Antibody variants against a Burkholderiaceae bacteriophage protein

The target is a bacteriophage protein from Burkholderiaceae: MNVVEIKSCESQTTLSLSLYSGDEDEVRFLATISGAPFTGEILASTYVSGPPTALFDAMAASWTGWSGPKCWHAIDGELPLTATTTSLGKVTLIVEMRAASGDYTDTATATLKLEAGSLDRIADDVRSLFSA

The starting antibody Fv, with its heavy chain (HC) and light chain (LC) each numbered sequentially: VH: QVQLVQSGAEVKKPGASVKVSCKASGYTFTDYGMHWVRQAPGQGLEWMGYIQLQWGYTSYHQNFKDRVTMTRDTSISTAYMELSRLRSDDTAVYYCARTGDSIDLRIFMVIWGQGTTVTVSS VL: DIVMSQSPSSLSASVGDRVTITCKSSQSIYYRTRNKDALAWYQQKPGKSPKLLIYWASTRLSGVPDRFSGSGSGTDFTLTISSLQPEDFATYYCQQGRRRFTFGQGTKLEIK

Backbone model:
């Protein structure tokens, strides 16, 4: 699996994940937001933080809902992911993109709505991507 | 206010295992790392490993990877370090140390527990 | 593994002295994403837990007196105490955070 696409169920907004490079200590991957009024792309690292697989696995394991946010972020804060639930079987996934180096201070934020029934498939796809 | 309170002193025989706990107060949902560092009497600091507290990702120093297990229970804000097949040269003070809140401090050991003395003697 | 070598192992100094402690890594500890070296300095007093002083080679942690400064790059790093105070007599450790967080062997700073 080369690319994982996670599409919002309430809009065209799509988060895409793909591998860029890696070794035993670190996987670098591209995160892309598309289908929104803007497009964005950022390179993120699993160094120290581990891959985002754990977040999506936890979301799927708690598909009936959970209290407060579930969060994952890359070590430099370039890709914060925040997931919250509602009582209506929906998950709100907030994707933030921040420059991790250089003189850039720009940020972008996109919101995806995910159906609870899709969480297993999404978790499987993400796990497969970071296992390859 | 984050504090790290470690379990009490332990005396063990060679070949046994020890499990040290490190309880955090003031815990938040942001991702943190917990380092484990030991110090033998009169010696320097020795890094043993790291656990990412939210998701359980671990990285161990090569010297310990066959004998150490680091875990956590996020429901009670507690990290654990278990060292097996103890030998007399494992006698040391064992520290937990949490990373900081800001992006600049996420890999550095900012908040330290008080230390747990483990004595291994026959 | 990245080996961190501190020098000297110990030194004696008087209050008011300027002291310099060096730390050399066996390979680069540069972290490209931050454009900084992943190096920290800790202070430890007898019977106490270590305290972080300097991170990213030269940045002082909030609350650390400005007589403490860090410098260096690549593989060669220095901790300087510009005017030694009585509370500064301690053991100092460097630590790299690029690959598995290894410590230097420490430098004991004693009152003369």
């Amino acid at each position: 699996m080369n690319v994982v696409e996670i599409k919002s169920c309430e809009s065209q907004t799509t988060l895409s994940l793909s591998l860029y490079s890696g070794d035993e200590d670190e996987v670098r991957f591209l995160a892309t937001i598309s289908g929104a009024p803007f497009t964005g792309e950022i390179l993120a690292s699993t160094y120290v933080s581990g891959p985002p697989t754990a977040l999506f696995d936890a979301m799927a394991a708690s598909w009936t809902g959970w209290s407060g946010p579930k969060c994952w972020h890359a070590i430099d804060g370039e890709l914060p992911l925040t997931a919250t639930t509602t009582s209506l079987g929906k998950v709100t996934l907030i994707v933030e993109m921040r420059a991790a180096s250089g003189d850039y201070t720009d940020t972008a934020t996109a919101t995806l709505k995910l159906e609870a029934g899709s969480l297993d498939r999404i978790a499987d796809d993400v796990r497969s991507l970071f296992s390859a | 206010q984050v504090q790290l309170v470690q379990s009490g002193a332990e005396v063990k025989k060679p070949g046994a295992s020890v499990k040290v706990s490190c309880k955090a107060s003031g815990y938040t949902f942001t991702d943190y790392g917990m380092h484990w560092v030991r110090q033998a009497p009169g010696q320097g600091l020795e890094w043993m490993g790291y656990i990412q507290l939210q998701w359980g990702y671990t990285s161990y120093h090569q010297n310990f990877k066959d004998r150490v297990t680091m875990t956590r229970d996020t429901s009670i804000s507690t990290a654990y370090m278990e060292l097996s097949r103890l030998r007399s040269d494992d006698t040391a003070v064992y520290y937990c140390a949490r990373t900081g809140d800001s992006i600049d401090l996420r890999i550095f050991m900012v908040i330290w527990g008080q230390g747990t003395t483990v004595t291994v003697s026959s | 593994d990245i080996v961190m070598s501190q020098s000297p192992s110990s030194l004696s100094a008087s209050v008011g002295d300027r002291v310099t402690i060096t730390c050399k890594s066996s390979q680069s500890i540069y972290y490209r994403t931050r454009n900084k070296d992943a190096l920290a300095w800790y202070q430890q007093k007898p019977g106490k837990s270590p305290k972080l002083l300097i991170y990213w080679a030269s940045t002082r942690l909030s609350g650390v007196p400005d007589r403490f400064s860090g410098s260096g790059s690549g593989t060669d790093f220095t901790l300087t105490i510009s005017s030694l105070q009585p509370e500064d007599f301690a053991t100092y450790y460097c630590q790299q955070g690029r690959r598995r967080f290894t410590f230097g062997q420490g430098t004991k700073l004693e009152i003369k």

Every structure and outcome here comes from comparing computer predictions, and none is measured.

1. What happens if we change F to A at position 101 of the LC, where the ring in CDR-L3 only grazes target Y47 and V48? The variant is far less likely to bind, by the model, and the starting sequence remains our working design. The antibody can no longer be placed reliably on the target. So light a contact hardly explains so large a loss, but the ring may also support the loops around it, which a methyl group could not do.

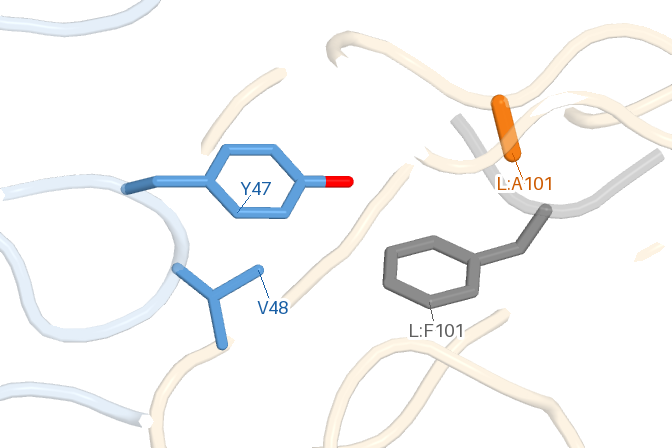
LC F to A at position 101, with the old side chain gray, the new one orange, and target Y47 and V48 blue. In every panel, a dashed line is a polar contact in that particular model; the discussion ignores those that don't recur across predictions.

2. HC Y57, in CDR-H2, lies against target G50, so how does Y to T at position 57 fare? The predicted effect is negative, and we keep the tyrosine. No dependable arrangement of the complex emerges. Glycine leaves its backbone open to a flat ring, and threonine, though it retains a hydroxyl, is probably too short to cover that surface.

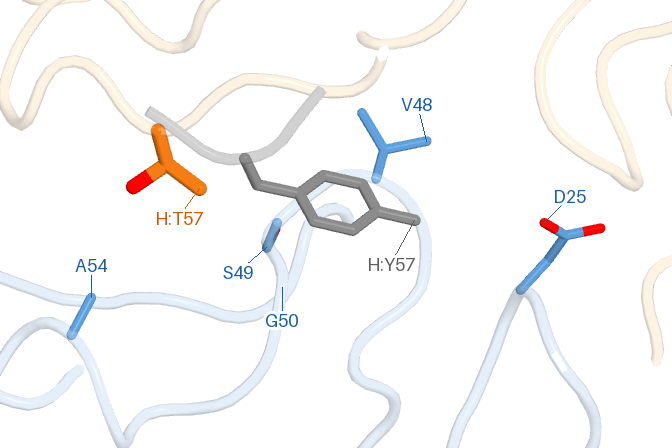
HC Y to T at position 57, near target V48, S49 and G50.

3. What if that ring over target G50 gives way to no side chain at all, with Y to G at position 57 of the HC? This is a poorer predicted binder than the working design, and it is set aside. Its position on the target is uncertain. Glycine offers nothing to lay over the target backbone and may also loosen the loop.

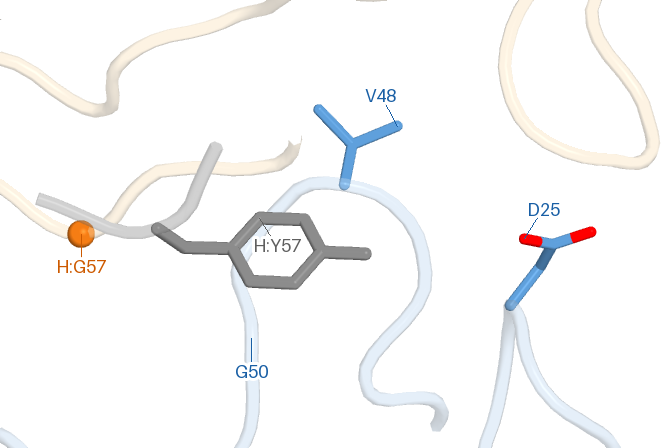
HC Y to G at position 57, shown with target D25, V48 and G50.

4. How does a sizeable hydrophobic group compare with the ring on target G50, if we try Y to L at position 57 of the HC? The change is predicted to weaken binding, so Y57 stays. Again there is no trustworthy placement to inspect. With threonine, glycine and leucine all falling short, we can infer that the site favors something particular to tyrosine, perhaps its flat aromatic face.

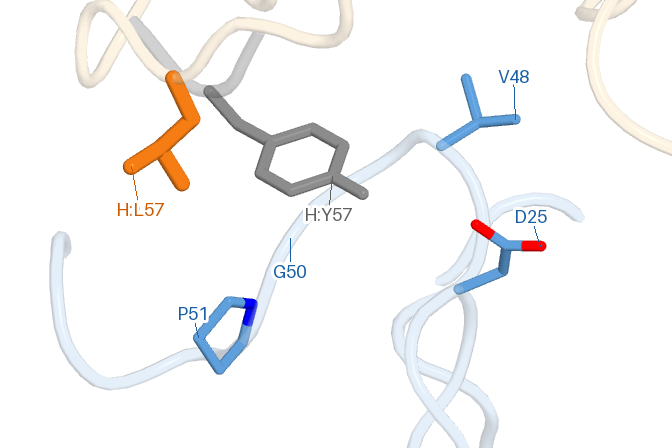
HC Y to L at position 57, with the variant laid onto the earlier design's pose beside target G50 and P51.

5. HC Y50, also in CDR-H2, rests against target V48, so what should we expect from Y to S at position 50? By the model, the variant is less likely to bind, and we leave it behind. The prediction does not settle on a binding mode. A valine side chain offers only nonpolar surface, and a small polar serine probably leaves it poorly covered.

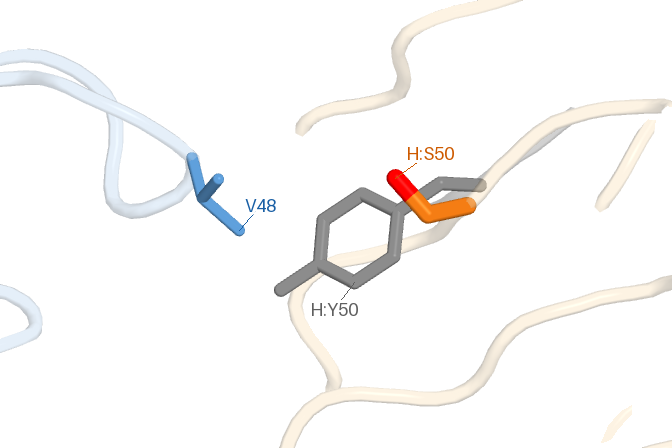
HC Y to S at position 50, next to target V48.

6. And if the tyrosine beside target V48 becomes an acid, with Y to D at position 50 of the HC? The predicted effect is strongly negative, and Y50 is retained. The modelled complex is too uncertain to supply new contacts. Aspartate gives up the ring just as serine does, and the likely cost of burying a charge beside valine would explain why it fares worse.

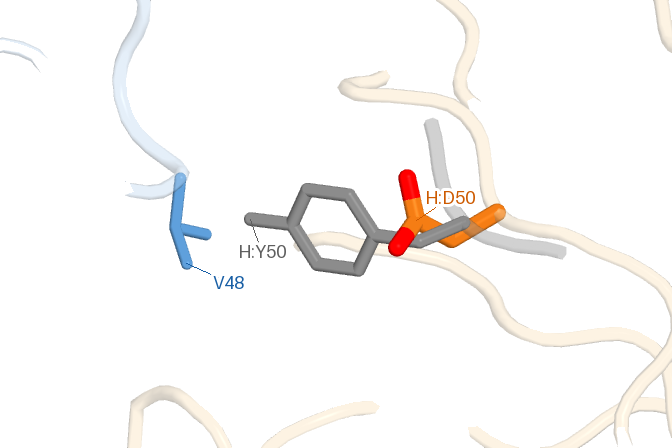
HC Y to D at position 50, next to target V48.

7. LC R99, in CDR-L3, makes only glancing contact with target Y47, so what does R to L at position 99 do? It gives a poorer predicted binder, and the arginine stays. The variant has no well-defined placement, and the old contact with Y47 does little to explain that. Target D23 and D25 lie nearby, so the positive charge may matter for its attraction to this acidic patch.

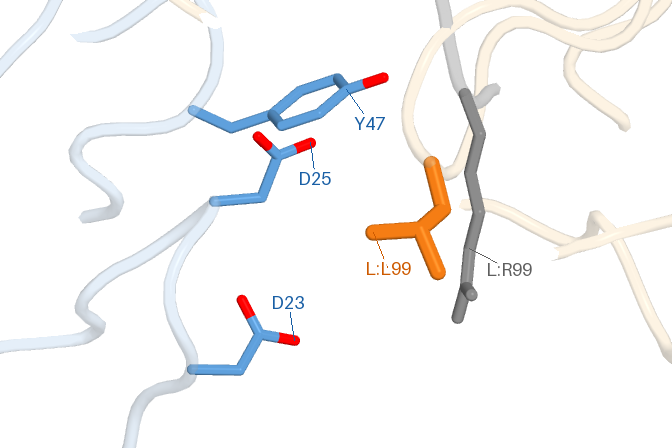
LC R to L at position 99, with target D23, D25 and Y47.

8. In the same loop, LC G97 hydrogen bonds to target Y47 through its own backbone; what follows from G to F at position 97? Binding is predicted to weaken, so we keep the glycine. We cannot tell whether the hydrogen bond survives, because the docking is unreliable. A bulky ring may crowd Y47, or the loop may need a backbone shape that glycine adopts more easily.

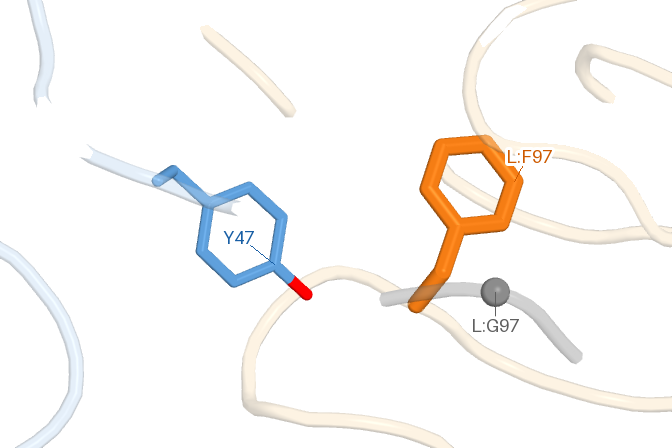
LC G to F at position 97, beside target Y47.

9. LC R100, also in CDR-L3, forms a salt bridge with target D25, so where does R to Y at position 100 leave us? Predicted binding is about the same, and the working design keeps its arginine. The antibody now sits differently, with LC Y100 lying against target S49 and its backbone hydrogen bonded to that of target V48. These contacts may make up for the lost salt bridge, a reminder that similar outcomes can hide different interfaces.

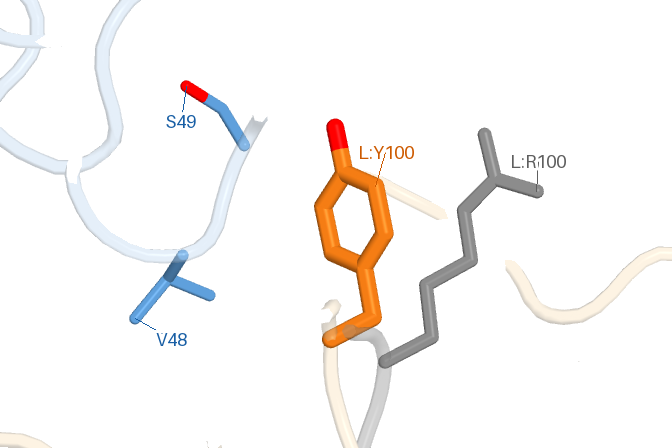
LC R to Y at position 100, with the old binder laid onto the new pose near target V48 and S49.

10. LC R98 uses its backbone to hydrogen bond from CDR-L3 to target Y47; what comes of R to L at position 98? The model makes this variant less likely to bind, and it is dropped. No clear binding geometry is found. Leucine has the same backbone groups, so that bond alone does not explain the result. The arginine side chain may help through its charge or by maintaining the shape of the loop.

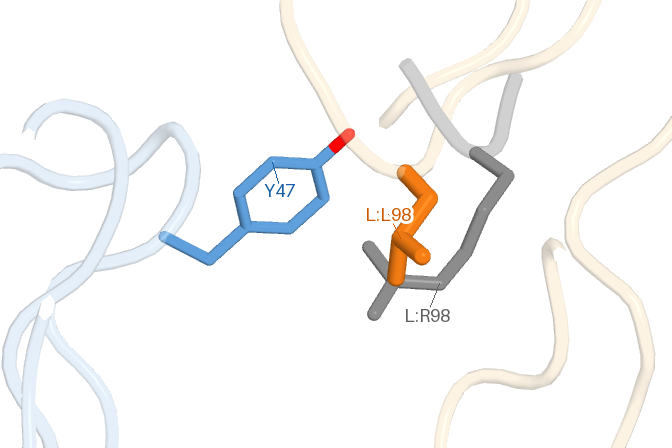
LC R to L at position 98, beside target Y47.

11. HC I107, in CDR-H3, sits against target I75, so what is the effect of moving a methyl branch, with I to L at position 107? This step is predicted to strengthen binding greatly, and the variant becomes the working design. HC L107 now presses against target Y47. Elsewhere, LC Y31 gains both packing and a hydrogen bond with target D76, and HC Y57 reaches target S49, while HC R106 loses its hydrogen bond to target H73. Leucine branches farther from the backbone, which plausibly fits this hydrophobic spot better and lets neighboring loops settle onto the target.

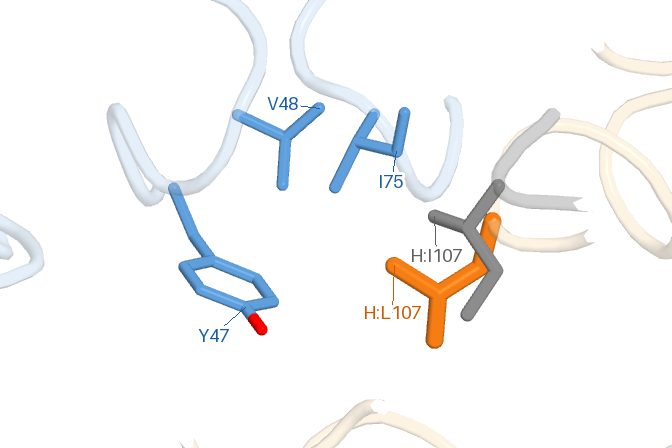
HC I to L at position 107, among target Y47, V48 and I75.

12. In this working design, LC R100 pairs with target D25 and also makes a backbone hydrogen bond to target Y47, so how does R to I at position 100 turn out? It is a far poorer predicted binder, and R100 remains. The antibody has no convincing position on the target. Isoleucine cannot form the salt bridge and, unlike tyrosine, seems to find no compensating arrangement. Its branching close to the backbone may also strain the loop.

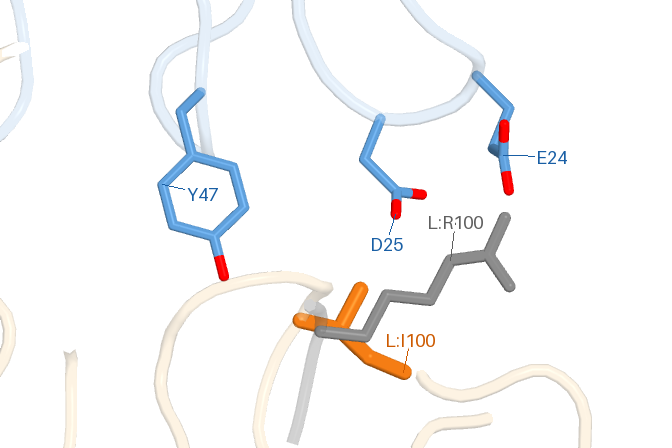
LC R to I at position 100, with target E24, D25 and Y47.

13. LC R32, in CDR-L1, has no consistent partner, though it lies near target R28 in the starting design; what does R to D at position 32 bring? The predicted effect is positive, and we carry the change forward. LC D32 forms a salt bridge with target R28, so the likely gain is an attraction where like charges once faced each other. That apparently outweighs two other shifts: LC R98 comes close to the same target arginine, and HC Q52 loses contact with target S49.

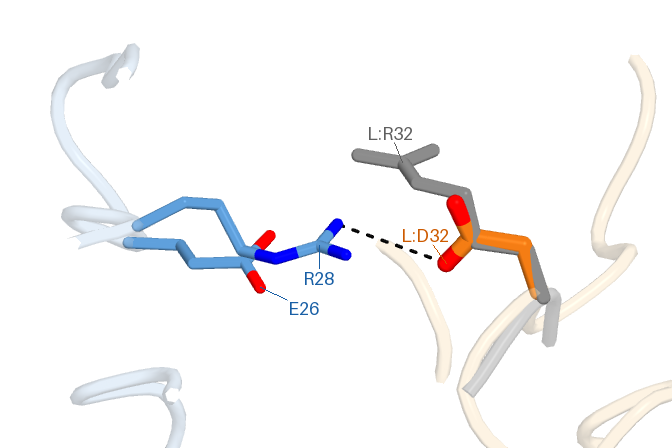
LC R to D at position 32, near target E26 and R28.

14. Further along CDR-L1, LC R34 lies against target D76, forms a salt bridge with it and hydrogen bonds to target Y104, so what about R to V at position 34? This variant is less likely to bind, by the model, and we do not keep it. LC V34 still touches D76 but makes neither polar interaction. LC Y31 leaves target D76 and hydrogen bonds to target S45, and HC R106 loses a hydrogen bond to the backbone of target I75. The charge pair probably helps hold this whole region together.

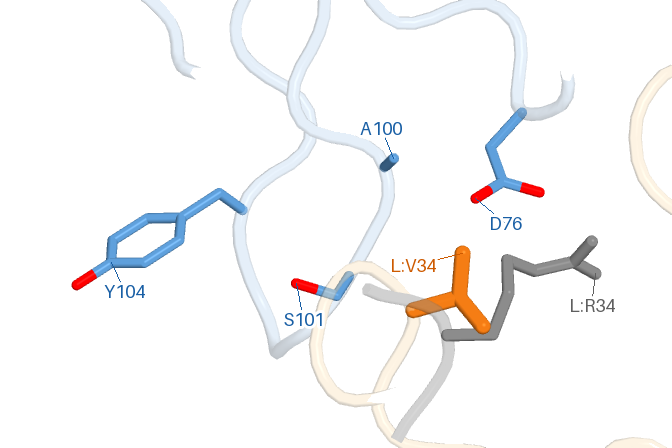
LC R to V at position 34, with target D76, A100, S101 and Y104.

15. With LC F101 now resting on target V48, how does F to L at position 101 compare? It is predicted to weaken binding sharply, and the phenylalanine stays. LC L101 makes no lasting contact with the target. LC Y31 loses its hold on target D76, LC T33 trades packing against D76 for a hydrogen bond, and HC Q52 regains target S49. Since alanine and leucine both cost so much, the position seems to need the reach and shape of the ring as well as its hydrophobicity.

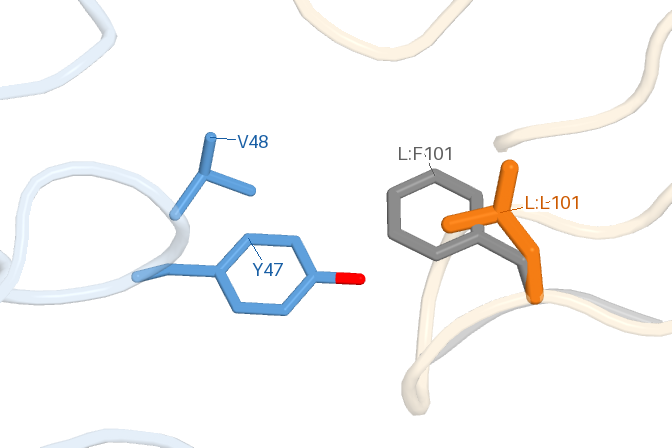
LC F to L at position 101, beside target Y47 and V48.

16. HC G33, in CDR-H1, has no regular contact with the target, so what happens when it gains a side chain through G to T at position 33? The result is a better predicted binder, which becomes the working design. HC T33 nestles against target V48, and the other contacts hold. Threonine probably fills spare room beside the valine, adding to the cover from HC Y50 and LC F101.

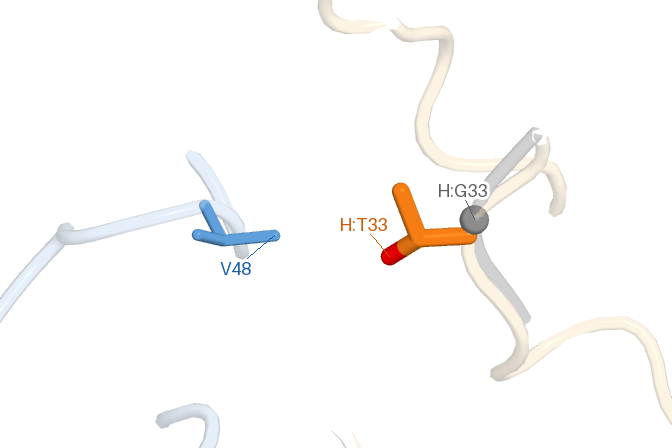
HC G to T at position 33, next to target V48.

17. LC R100 lies along target D25, pairs with its charge and keeps a backbone hydrogen bond to target Y47; how does a small polar residue serve, with R to S at position 100? The predicted effect is negative, and the working design stands. LC S100 only brushes Y47, and HC Y57 loses contact with target P51. Serine appears to give up the salt bridge without gaining the alternative contacts that tyrosine makes.

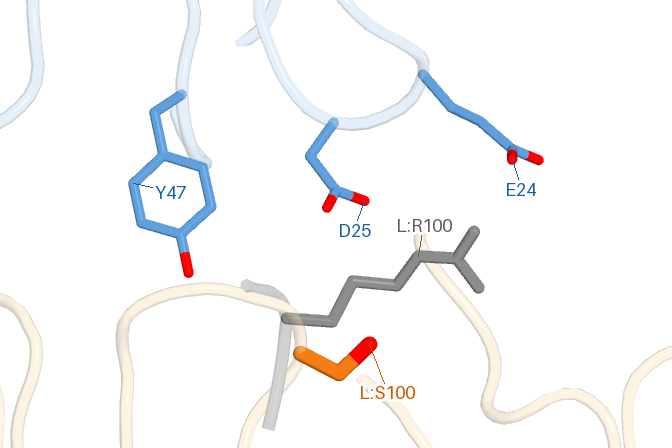
LC R to S at position 100, with target E24, D25 and Y47.

The best design overall combines HC I to L at position 107, LC R to D at position 32 and HC G to T at position 33. It is a far better predicted binder than the start, and its interface is modelled with confidence.

Its sequence is: VH: QVQLVQSGAEVKKPGASVKVSCKASGYTFTDYTMHWVRQAPGQGLEWMGYIQLQWGYTSYHQNFKDRVTMTRDTSISTAYMELSRLRSDDTAVYYCARTGDSIDLRLFMVIWGQGTTVTVSS VL: DIVMSQSPSSLSASVGDRVTITCKSSQSIYYDTRNKDALAWYQQKPGKSPKLLIYWASTRLSGVPDRFSGSGSGTDFTLTISSLQPEDFATYYCQQGRRRFTFGQGTKLEIK

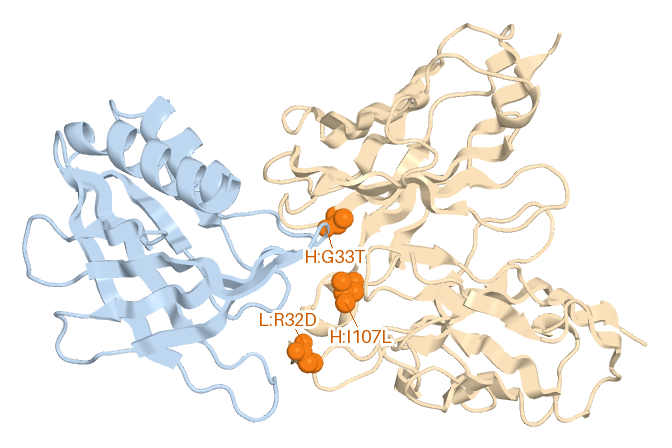
The whole final complex, with the target pale blue, the binder pale orange and the side chains that differ from the start as orange spheres.

What, then, does this target want from a binder? The predictions favor a close, mostly nonpolar fit around its loop from Y47 to P51. That means aromatic rings at HC 50 and LC 101 with a threonine at HC 33 around target V48, a tyrosine at HC 57 over target G50 and P51, and a leucine at HC 107 that meets target Y47 and I75 in the final model. HC W55 covers target A54, L55, A58 and C71, and HC R106 engages target H73 and I75, though no step tests either position.

Around that core, the predictions favor matched charges: aspartate at LC 32 for target R28, arginine at LC 34 for target D76, and arginines at LC 98, 99 and 100, which pair in the final model with target E26, D23 and D25 respectively. Tyrosine at LC 100 is an even trade in the starting design, with a different binding geometry.

The predictions argue against replacing the tested rings with small or aliphatic side chains, placing an acid at HC 50, putting a bulky ring in place of LC G97, or exchanging the arginines that face target acids for aliphatic or small residues. Above all, they favor attention to shape, since even isoleucine and leucine are far from interchangeable at HC 107.